User: What is the target, and where does the antibody sit on it?

Expert: It is an ArsR-type helix-turn-helix domain protein from Pseudonocardia. The site spans helical surface near the N-terminus, an adjoining loop and nearby strands.

User: Here is the target sequence: MHAPTRLSLLSLLSATDRIEFGLLRDGLALSDSALSKQLGILEEAGLVALERDGVGRGKRVRVRMTDSGRRTFDDHVAALQAIVRRGAPGPPSQSTSAS

And here is the starting antibody Fv: VH: EVQLVESGGGLIQPGGSLRLSCVVSGFTNSFPSMSWIRQAPGKGLEWVSVILNEWFSLYADSVKGRFTISRDSSQNTLYLQMNSLRAEDTAVYYCARLKTKDNAWGQGTLVTVSS VL: DIQMTQSPSPLSASVGDRVTITCQASQDITNYLNWYQQKPGKAPKLLIHDATTLQAGVPSRFSGSGSGTDFTFTISSLQPEDIATYYCQQYDLYPPTFGGGTKVEIK

Predicted complex (target, then binder):
């Protein structure tokens, strides 16, 4: 569960320069707390950066993959895809509204 | 070398439907995230949609519910299904990768929505 | 959505002139701003990302500055091949939005 979820999260982040927390949460079908926990692990490892609009609650949080995260993800995915292709399921499909 | 080639544009009446295609080549990974951007004649650029992966796409409010972005990775082709077309949808439609490191654009295909 | 207001439009200048285009965001976008060049009949070409960083192969006469809400694009010495429409584009939030464009013409 945890490792495939972090891989799905990094895969989505690799597709864009940055994305706000709410869209990332919706794209992965996660709760706020589940996404926050996964992002905390990745931020501590230096693979993602979290950026806030100013100070305080209610501000939008943006997420991006760091250069280190990009390199690590690209290397890791090349090695793992031969292994993971043995039937790992993807996240549920959904269409979400921007704003 | 990255190449993006759009097709499927043409003249259509309001309320009609059209499907645009974009054949993608030259990327080193399987099939990258892709966007559609449009430009009305003599006007500026407007982002329309992005497909980020097989399960997640985003749309501009002006096209939500009418346009659908999709891809066929076996054909390296991006699609834009456009339904319920309106005069204000008249534009050159570009397929593009908008990421700063792999920014690339096709040459565009013209869609004209006119009575 | 974040509105991007670009000025002037249009702009006429002579070869060798310093050309300055401004772009204002409706909210703080830090430095998540791109500049594009579009020549007639062609697709846009990315010149500058992160407000100030030139793409590889872009001539040094092009530069960008600013952060927050106010951004500037400068051509230090206008050349004939620089005749184009220039667009700013933010990528702080979806949807990415573009300025209205500045058509640069030779007097």
């Amino acid at each position: 569960m945890h490792a495939p979820t972090r891989l799905s999260l990094l895969s989505l982040l690799s597709a864009t320069d940055r994305i706000e927390f709410g869209l990332l949460r919706d794209g992965l079908a996660l709760s706020d707390s589940a996404l926050s926990k996964q992002l905390g692990i990745l931020e501590e490892a230096g693979l993602v950066a979290l950026e806030r609009d100013g100070v305080g609650r209610g501000k939008r949080v943006r997420v991006r993959m760091t250069d280190s995260g990009r390199r690590t993800f690209d290397d890791h995915v090349a090695a793992l895809q031969a292994i993971v292709r043995r039937g790992a399921p993807g996240p549920p499909s959904q269409s979400t509204s921007a704003s | 070398e990255v190449q993006l080639v759009e097709s499927g544009g043409g003249l259509i009446q309001p309320g009609g439907s059209l499907r645009l295609s974009c054949v993608v080549s030259g990327f080193t990974n399987s099939f990258p995230s892709m966007s559609w951007i449009r430009q009305a004649p003599g006007k500026g650029l407007e982002w329309v949609s992005v497909i980020l992966n097989e399960w997640f796409s985003l749309y501009a409010d002006s096209v939500k519910g009418r346009f659908t972005i999709s891809r066929d990775s076996s054909q390296n082709t991006l699609y834009l299904q456009m339904n319920s077309l309106r005069a204000e949808d008249t534009a050159v439609y570009y397929c593009a990768r908008l990421k700063t490191k792999d920014n690339a654009w096709g040459q565009g295909t013209l869609v004209t929505v006119s009575s | 959505d974040i509105q991007m207001t670009q000025s002037p439009s249009p702009l006429s200048a002579s070869v060798g002139d310093r050309v300055t285009i401004t772009c204002q965001a409706s909210q703080d976008i830090t430095n998540y701003l791109n500049w594009y060049q579009q020549k007639p009949g062609k697709a846009p070409k990315l010149l500058i990302h992160d407000a100030t960083t030139l793409q590889a192969g872009v001539p040094s006469r092009f530069s960008g500055s600013g952060s927050g809400t106010d951004f500037t694009f400068t051509i230090s010495s206008l050349q004939p091949e620089d005749i184009a429409t220039y667009y700013c584009q933010q990528y702080d939030l979806y949807p990415p939005t573009f300025g209205g464009g500045t058509k640069v013409e030779i007097k």

How should I read the results?

Expert: All structures and outcomes are computed, and no experiment supports the rankings. Numbering runs sequentially along each chain, without an antibody scheme. Each step is compared with the template, the best design up to that point.

User: What does heavy-chain K101H/light-chain P95R do?

Expert: It ranks worse. Neither position holds a steady contact before or after, but the pose shifts. Heavy-chain Lys99 stops resting against target Ala15 and Thr16, and heavy-chain Thr100 loses its backbone hydrogen bond to target Asp17. The harm appears indirect and cannot be assigned to either replacement.

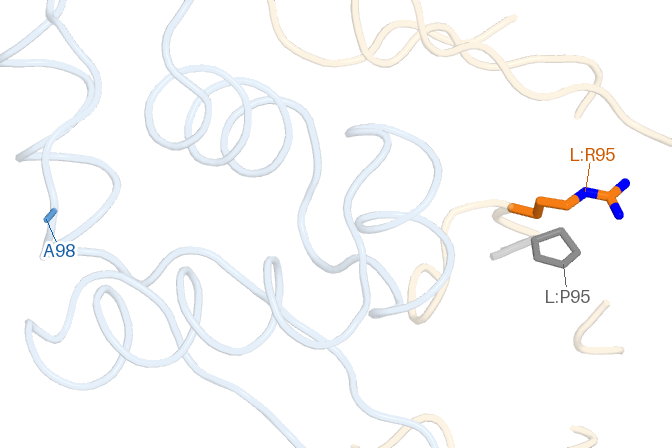
Light-chain P95R is shown near target Ala98, with the old side chain gray, the new one orange and target residues blue. Only one of the repeated predictions is pictured each time, with dashes for its possible hydrogen bonds; the text counts only contacts that most of the models share.

User: And heavy-chain L52R/L58I?

Expert: This ranks far lower, with no reliable binding mode. In the template, Leu52 in CDR-H2 lies against target Leu12 and Ala15, and its neighbor Leu58 against target Leu23. A long, charged arginine plausibly suits that nonpolar patch poorly, though isoleucine could contribute too.

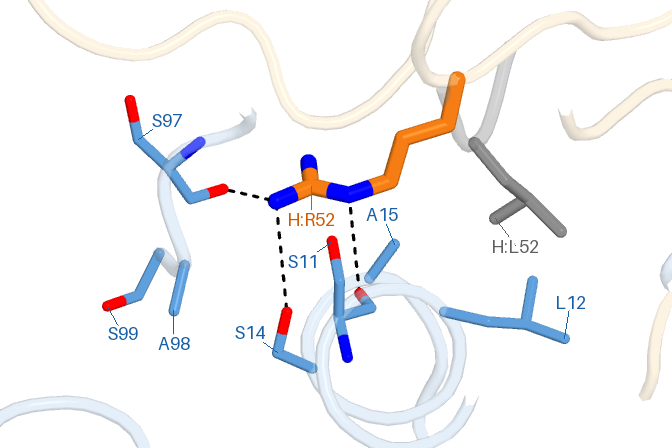
Heavy-chain L52R is shown with target Ser11, Leu12, Ser14 and Ala15.

User: How about heavy-chain L52I/K99R?

Expert: It underperforms badly in silico, and the model cannot place the antibody confidently. Isoleucine stays nonpolar but branches closer to the backbone. Lys99 in CDR-H3 hydrogen-bonds to the backbone of target Ser14, near the like charge of target Arg70, where a bulkier arginine might fit poorly. Either replacement could be responsible.

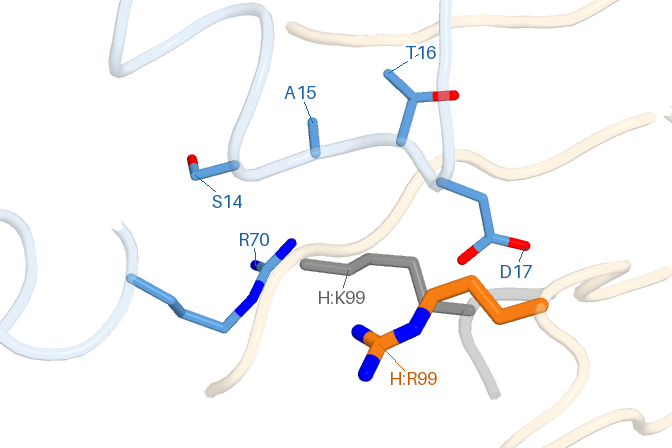
Heavy-chain K99R is shown with target Ser14, Ala15, Thr16, Asp17 and Arg70.

User: What happens with light-chain Y32D/L93N?

Expert: It is predicted to weaken binding, and the pose becomes uncertain. Tyr32 in CDR-L1 lies along target Arg18 and hydrogen-bonds to it and to target Glu51, while Leu93 in CDR-L3 meets target Glu20 and Arg62. Smaller polar residues probably give up that packing, and the aspartate may repel the glutamate.

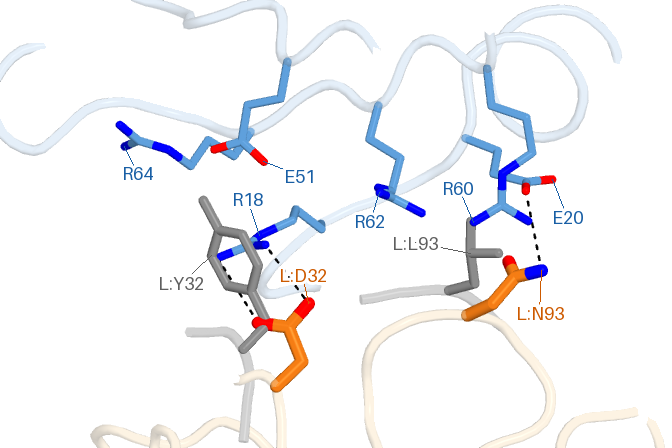
Light-chain Y32D/L93N is shown with target Arg18, Glu20, Glu51 and Arg62.

User: What about heavy-chain S33G/light-chain P96Y?

Expert: The pair ranks better and becomes the template. Heavy-chain Ser33 in CDR-H1 touches target Ala15 and hydrogen-bonds to its backbone; glycine instead bonds backbone to backbone, perhaps allowing a closer approach. Light-chain Tyr96 grazes target Thr16 and Arg18, where proline has no steady contact. The pose also shifts, bringing heavy-chain Phe56 against target Ile19, so the credit cannot be divided.

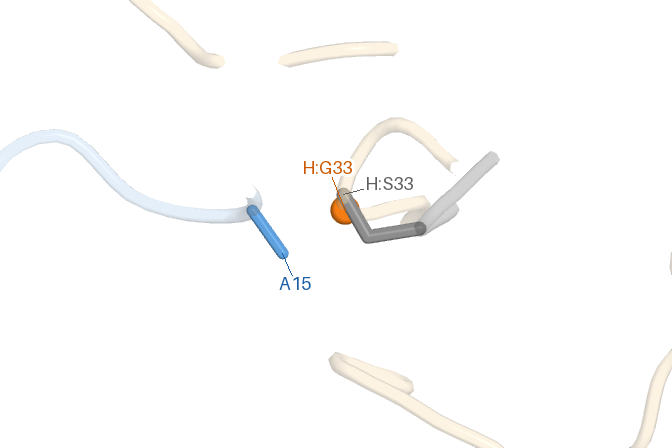
Heavy-chain S33G is shown with target Ala15.

User: How does heavy-chain G33P/light-chain L93R fare?

Expert: It is predicted to be very harmful, leaving no trustworthy pose. Proline constrains the backbone and lacks an amide hydrogen, which could disrupt the bond from heavy-chain Gly33 to target Ala15. The light-chain arginine would also put positive charge beside target Arg62. Both explanations are inferences.

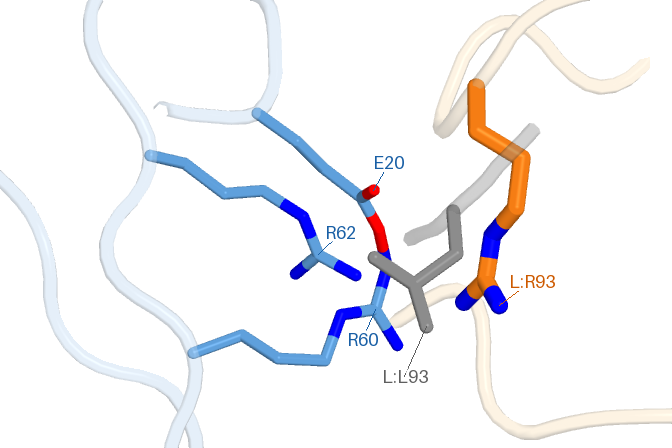
Light-chain L93R is shown with target Glu20, Arg60 and Arg62.

User: And heavy-chain L52T/light-chain D28W?

Expert: This ranks far worse, without a dependable pose. Heavy-chain Leu52 covers target Leu12, Ala15 and Thr16 in the template, and a shorter, more polar threonine probably cannot fill that space. Light-chain Asp28 has no steady contact, though a large tryptophan there could still interfere.

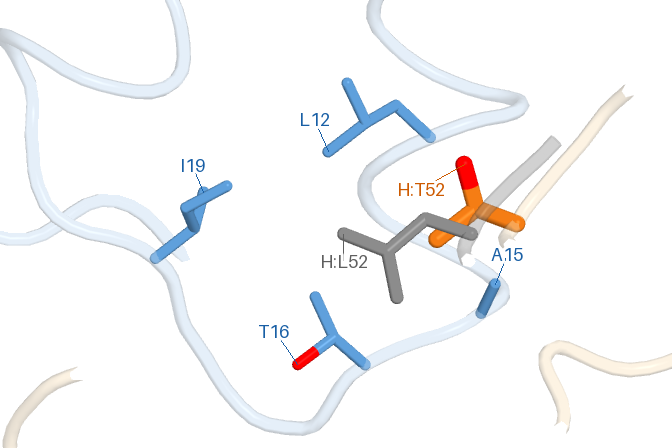
Heavy-chain L52T is shown with target Leu12, Ala15, Thr16 and Ile19.

User: What does heavy-chain L52W do alone?

Expert: It ranks far lower. Tryptophan keeps contact with target Leu12 and reaches Ile19, but leaves Ala15 and Thr16. The pose shifts, and light-chain Tyr94 loses its hydrogen bond to target Thr16. Together with the arginine, isoleucine and threonine variants, this suggests that leucine's size and shape matter, although only tryptophan is tested in isolation.

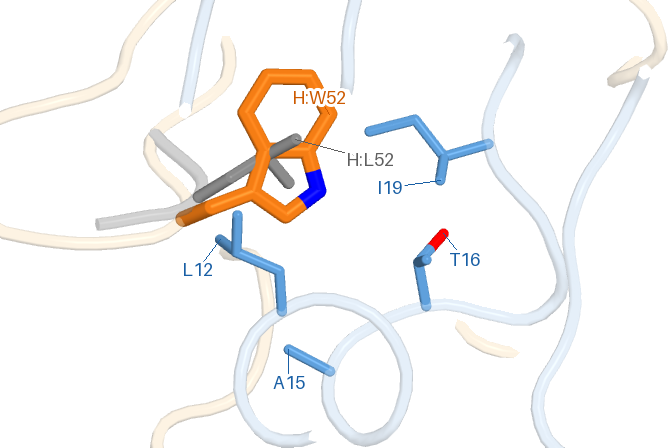
Heavy-chain L52W is shown with target Leu12, Ala15, Thr16 and Ile19, the old binder overlaid on the new pose.

User: How about heavy-chain S30P/light-chain Y91D?

Expert: It outperforms the template in silico and takes its place. Light-chain Tyr91 only brushes target Asp17 and Arg18, whereas aspartate forms a salt bridge and a backbone hydrogen bond with Arg18. That may outweigh the nearby like charge of target Asp17 and the loss of light-chain Asp92's bridge to target Arg18. Heavy-chain Pro30 also rests against target Val77, where serine only skims target Arg70 and Asp74, so either replacement may help.

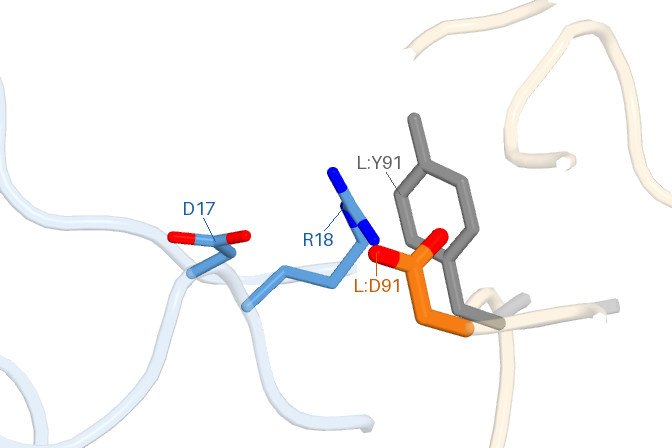
Light-chain Y91D is shown with target Asp17 and Arg18.

User: What comes of heavy-chain L58A/K99Q?

Expert: It is predicted to be harmless, with no clear gain, so the template stays. Alanine gives up the contact with target Leu23. Glutamine trades lysine's hydrogen bond to target Ser14 for one to Thr16, and removes the like charge near target Arg70. Gains and losses may cancel, but neither original side chain looks indispensable.

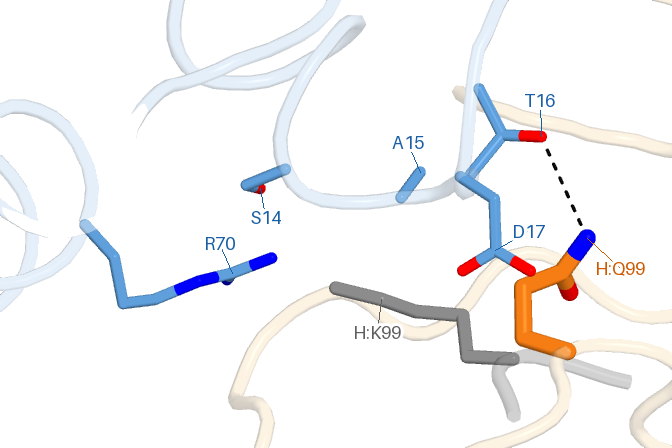
Heavy-chain K99Q is shown with target Ser14, Ala15, Thr16, Asp17 and Arg70.

User: And heavy-chain F31N?

Expert: The ranking is about the same, and the replacement is not kept. Phenylalanine has no steady contact, and asparagine only grazes target Ser11 and Ala15, so this CDR-H1 side chain seems peripheral.

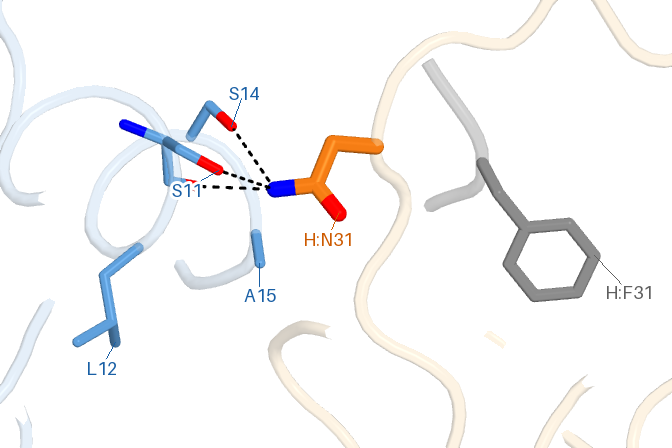
Heavy-chain F31N is shown with target Ser11, Leu12, Ser14 and Ala15.

User: What about heavy-chain G33S/light-chain D91Y, restoring both starting residues?

Expert: That is predicted to weaken binding. Heavy-chain Ser33 regains its hydrogen bond to target Ala15, which glycine only lightly touches in this template. Light-chain Tyr91 leans on target Asp17 but loses aspartate's bonds to Arg18, although light-chain Asp92 resumes its own bridge. Since heavy-chain Pro30 and light-chain Tyr96 remain, at least one of the reverted positions seems to matter. The template keeps the glycine and aspartate.

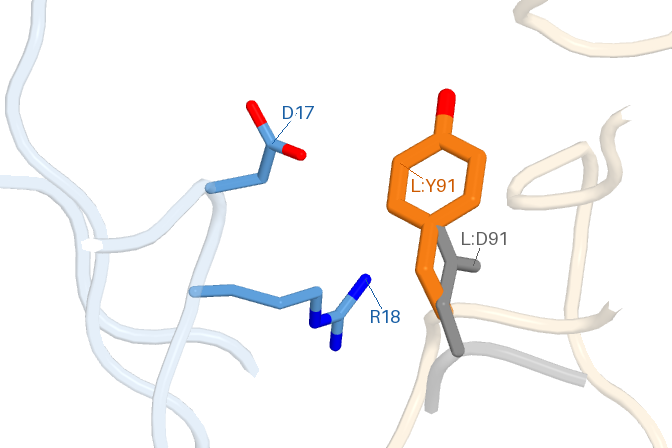
Light-chain D91Y is shown with target Asp17 and Arg18.

User: How does heavy-chain N53T do?

Expert: It ranks higher and becomes the template. Asparagine in this CDR-H2 position only skims target Ser11 and Leu12, while threonine settles against Leu12. Its methyl group probably extends the nonpolar contact beside heavy-chain Leu52. Here the gain belongs to a single replacement.

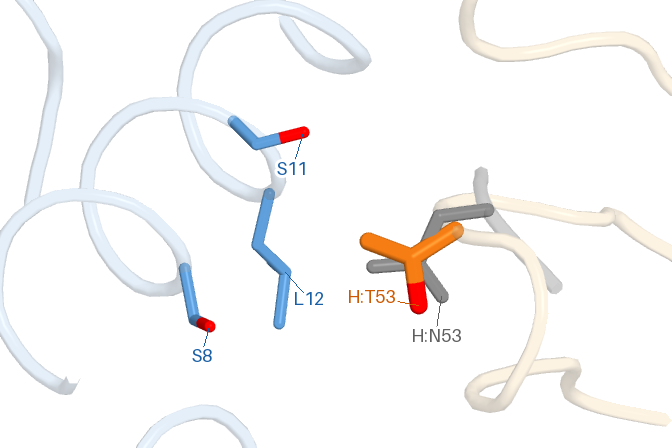
Heavy-chain N53T is shown with target Ser8, Ser11 and Leu12.

User: And heavy-chain N29S/light-chain T30S?

Expert: The prediction is essentially unchanged, so neither is kept. Heavy-chain position 29 has no steady contact either way. Light-chain Thr30 brushes target Asp53 and Arg62, and serine just as lightly meets target Glu51 and Arg62.

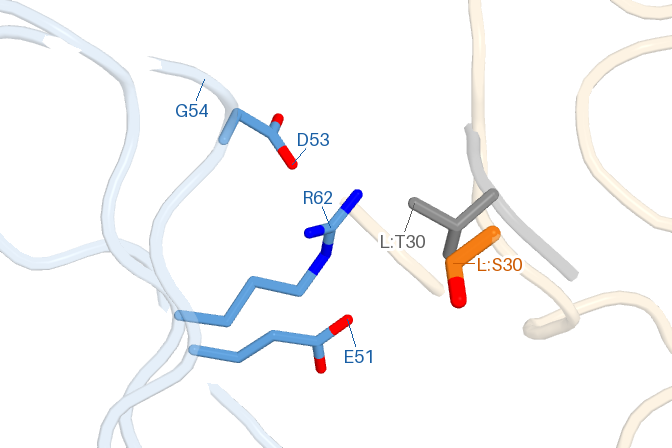
Light-chain T30S is shown with target Glu51, Asp53 and Arg62.

User: What if the pairing is heavy-chain S57T/light-chain T30S?

Expert: It ranks level with the template, which stays. Heavy-chain position 57 makes no lasting contact, and light-chain Ser30 remains at the rim. Heavy-chain Phe56 trades target Leu23 for Ile19 and Leu24, apparently swapping comparable nonpolar contacts.

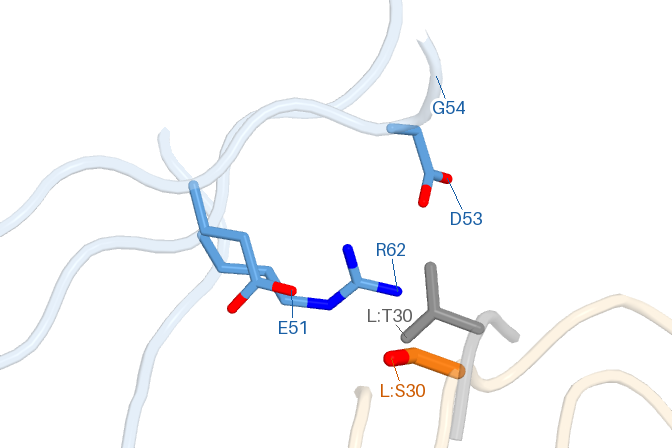
Light-chain T30S is shown with target Glu51, Asp53, Gly54 and Arg62.

User: What does heavy-chain W55D do?

Expert: It is predicted to be neutral and is not carried forward. Tryptophan lies against target Ser8, while aspartate makes no steady contact, and heavy-chain Phe56 loses touch with target Leu12. The contacts do not explain why these losses cost so little.

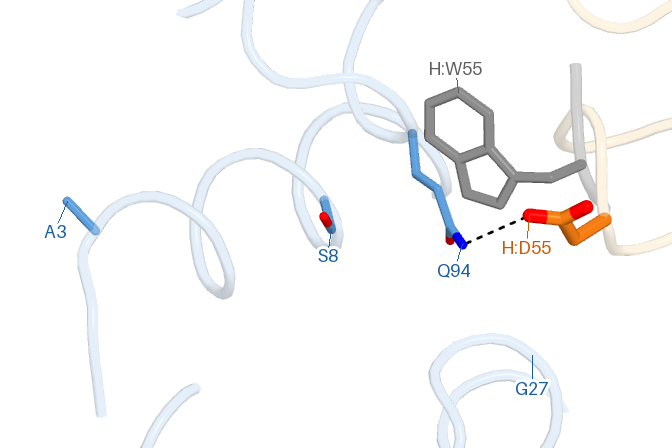
Heavy-chain W55D is shown with target Ala3, Ser8 and Gly27.

User: Which design is best overall?

Expert: The template carrying heavy-chain S30P/S33G/N53T and light-chain Y91D/P96Y ranks far better than the start, with a confidently predicted interface.

Its sequence is: VH: EVQLVESGGGLIQPGGSLRLSCVVSGFTNPFPGMSWIRQAPGKGLEWVSVILTEWFSLYADSVKGRFTISRDSSQNTLYLQMNSLRAEDTAVYYCARLKTKDNAWGQGTLVTVSS VL: DIQMTQSPSPLSASVGDRVTITCQASQDITNYLNWYQQKPGKAPKLLIHDATTLQAGVPSRFSGSGSGTDFTFTISSLQPEDIATYYCQQDDLYPYTFGGGTKVEIK

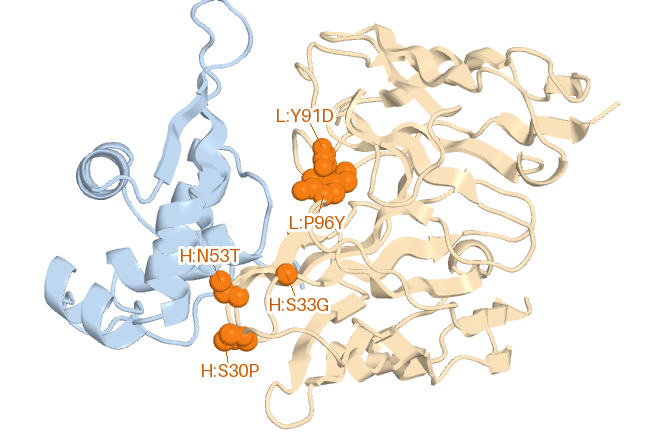
The whole final complex is shown with the target pale blue, the binder pale orange and side chains that differ from the start as orange spheres.

User: So what does this target want from a binder?

Expert: The predictions favor a closely fitted nonpolar surface over target Leu12 and Ala15: leucine at heavy-chain 52 and threonine at 53, with heavy-chain Phe56 extending toward target Leu23. Glycine at heavy-chain 33 belongs to the better designs, though its effect is never isolated.

Along the target loop, they favor hydrogen-bond partners, with heavy-chain Thr100 meeting target Asp17 and light-chain Tyr94 meeting target Thr16. The target's arginines appear to suit acidic side chains: light-chain Asp91 for target Arg18, and light-chain Asp92 for target Arg60 and Arg62. Light-chain Tyr32 and Leu93 supply packing alongside.

The predictions argue against replacing heavy-chain Leu52, especially with tryptophan. On evidence from paired replacements, they also disfavor proline at heavy-chain 33, arginine at light-chain 93 and small polar residues at light-chain 32 and 93. Heavy-chain 29, 31, 55 and 57 and light-chain 30 tolerate the replacements tried, without a predicted gain.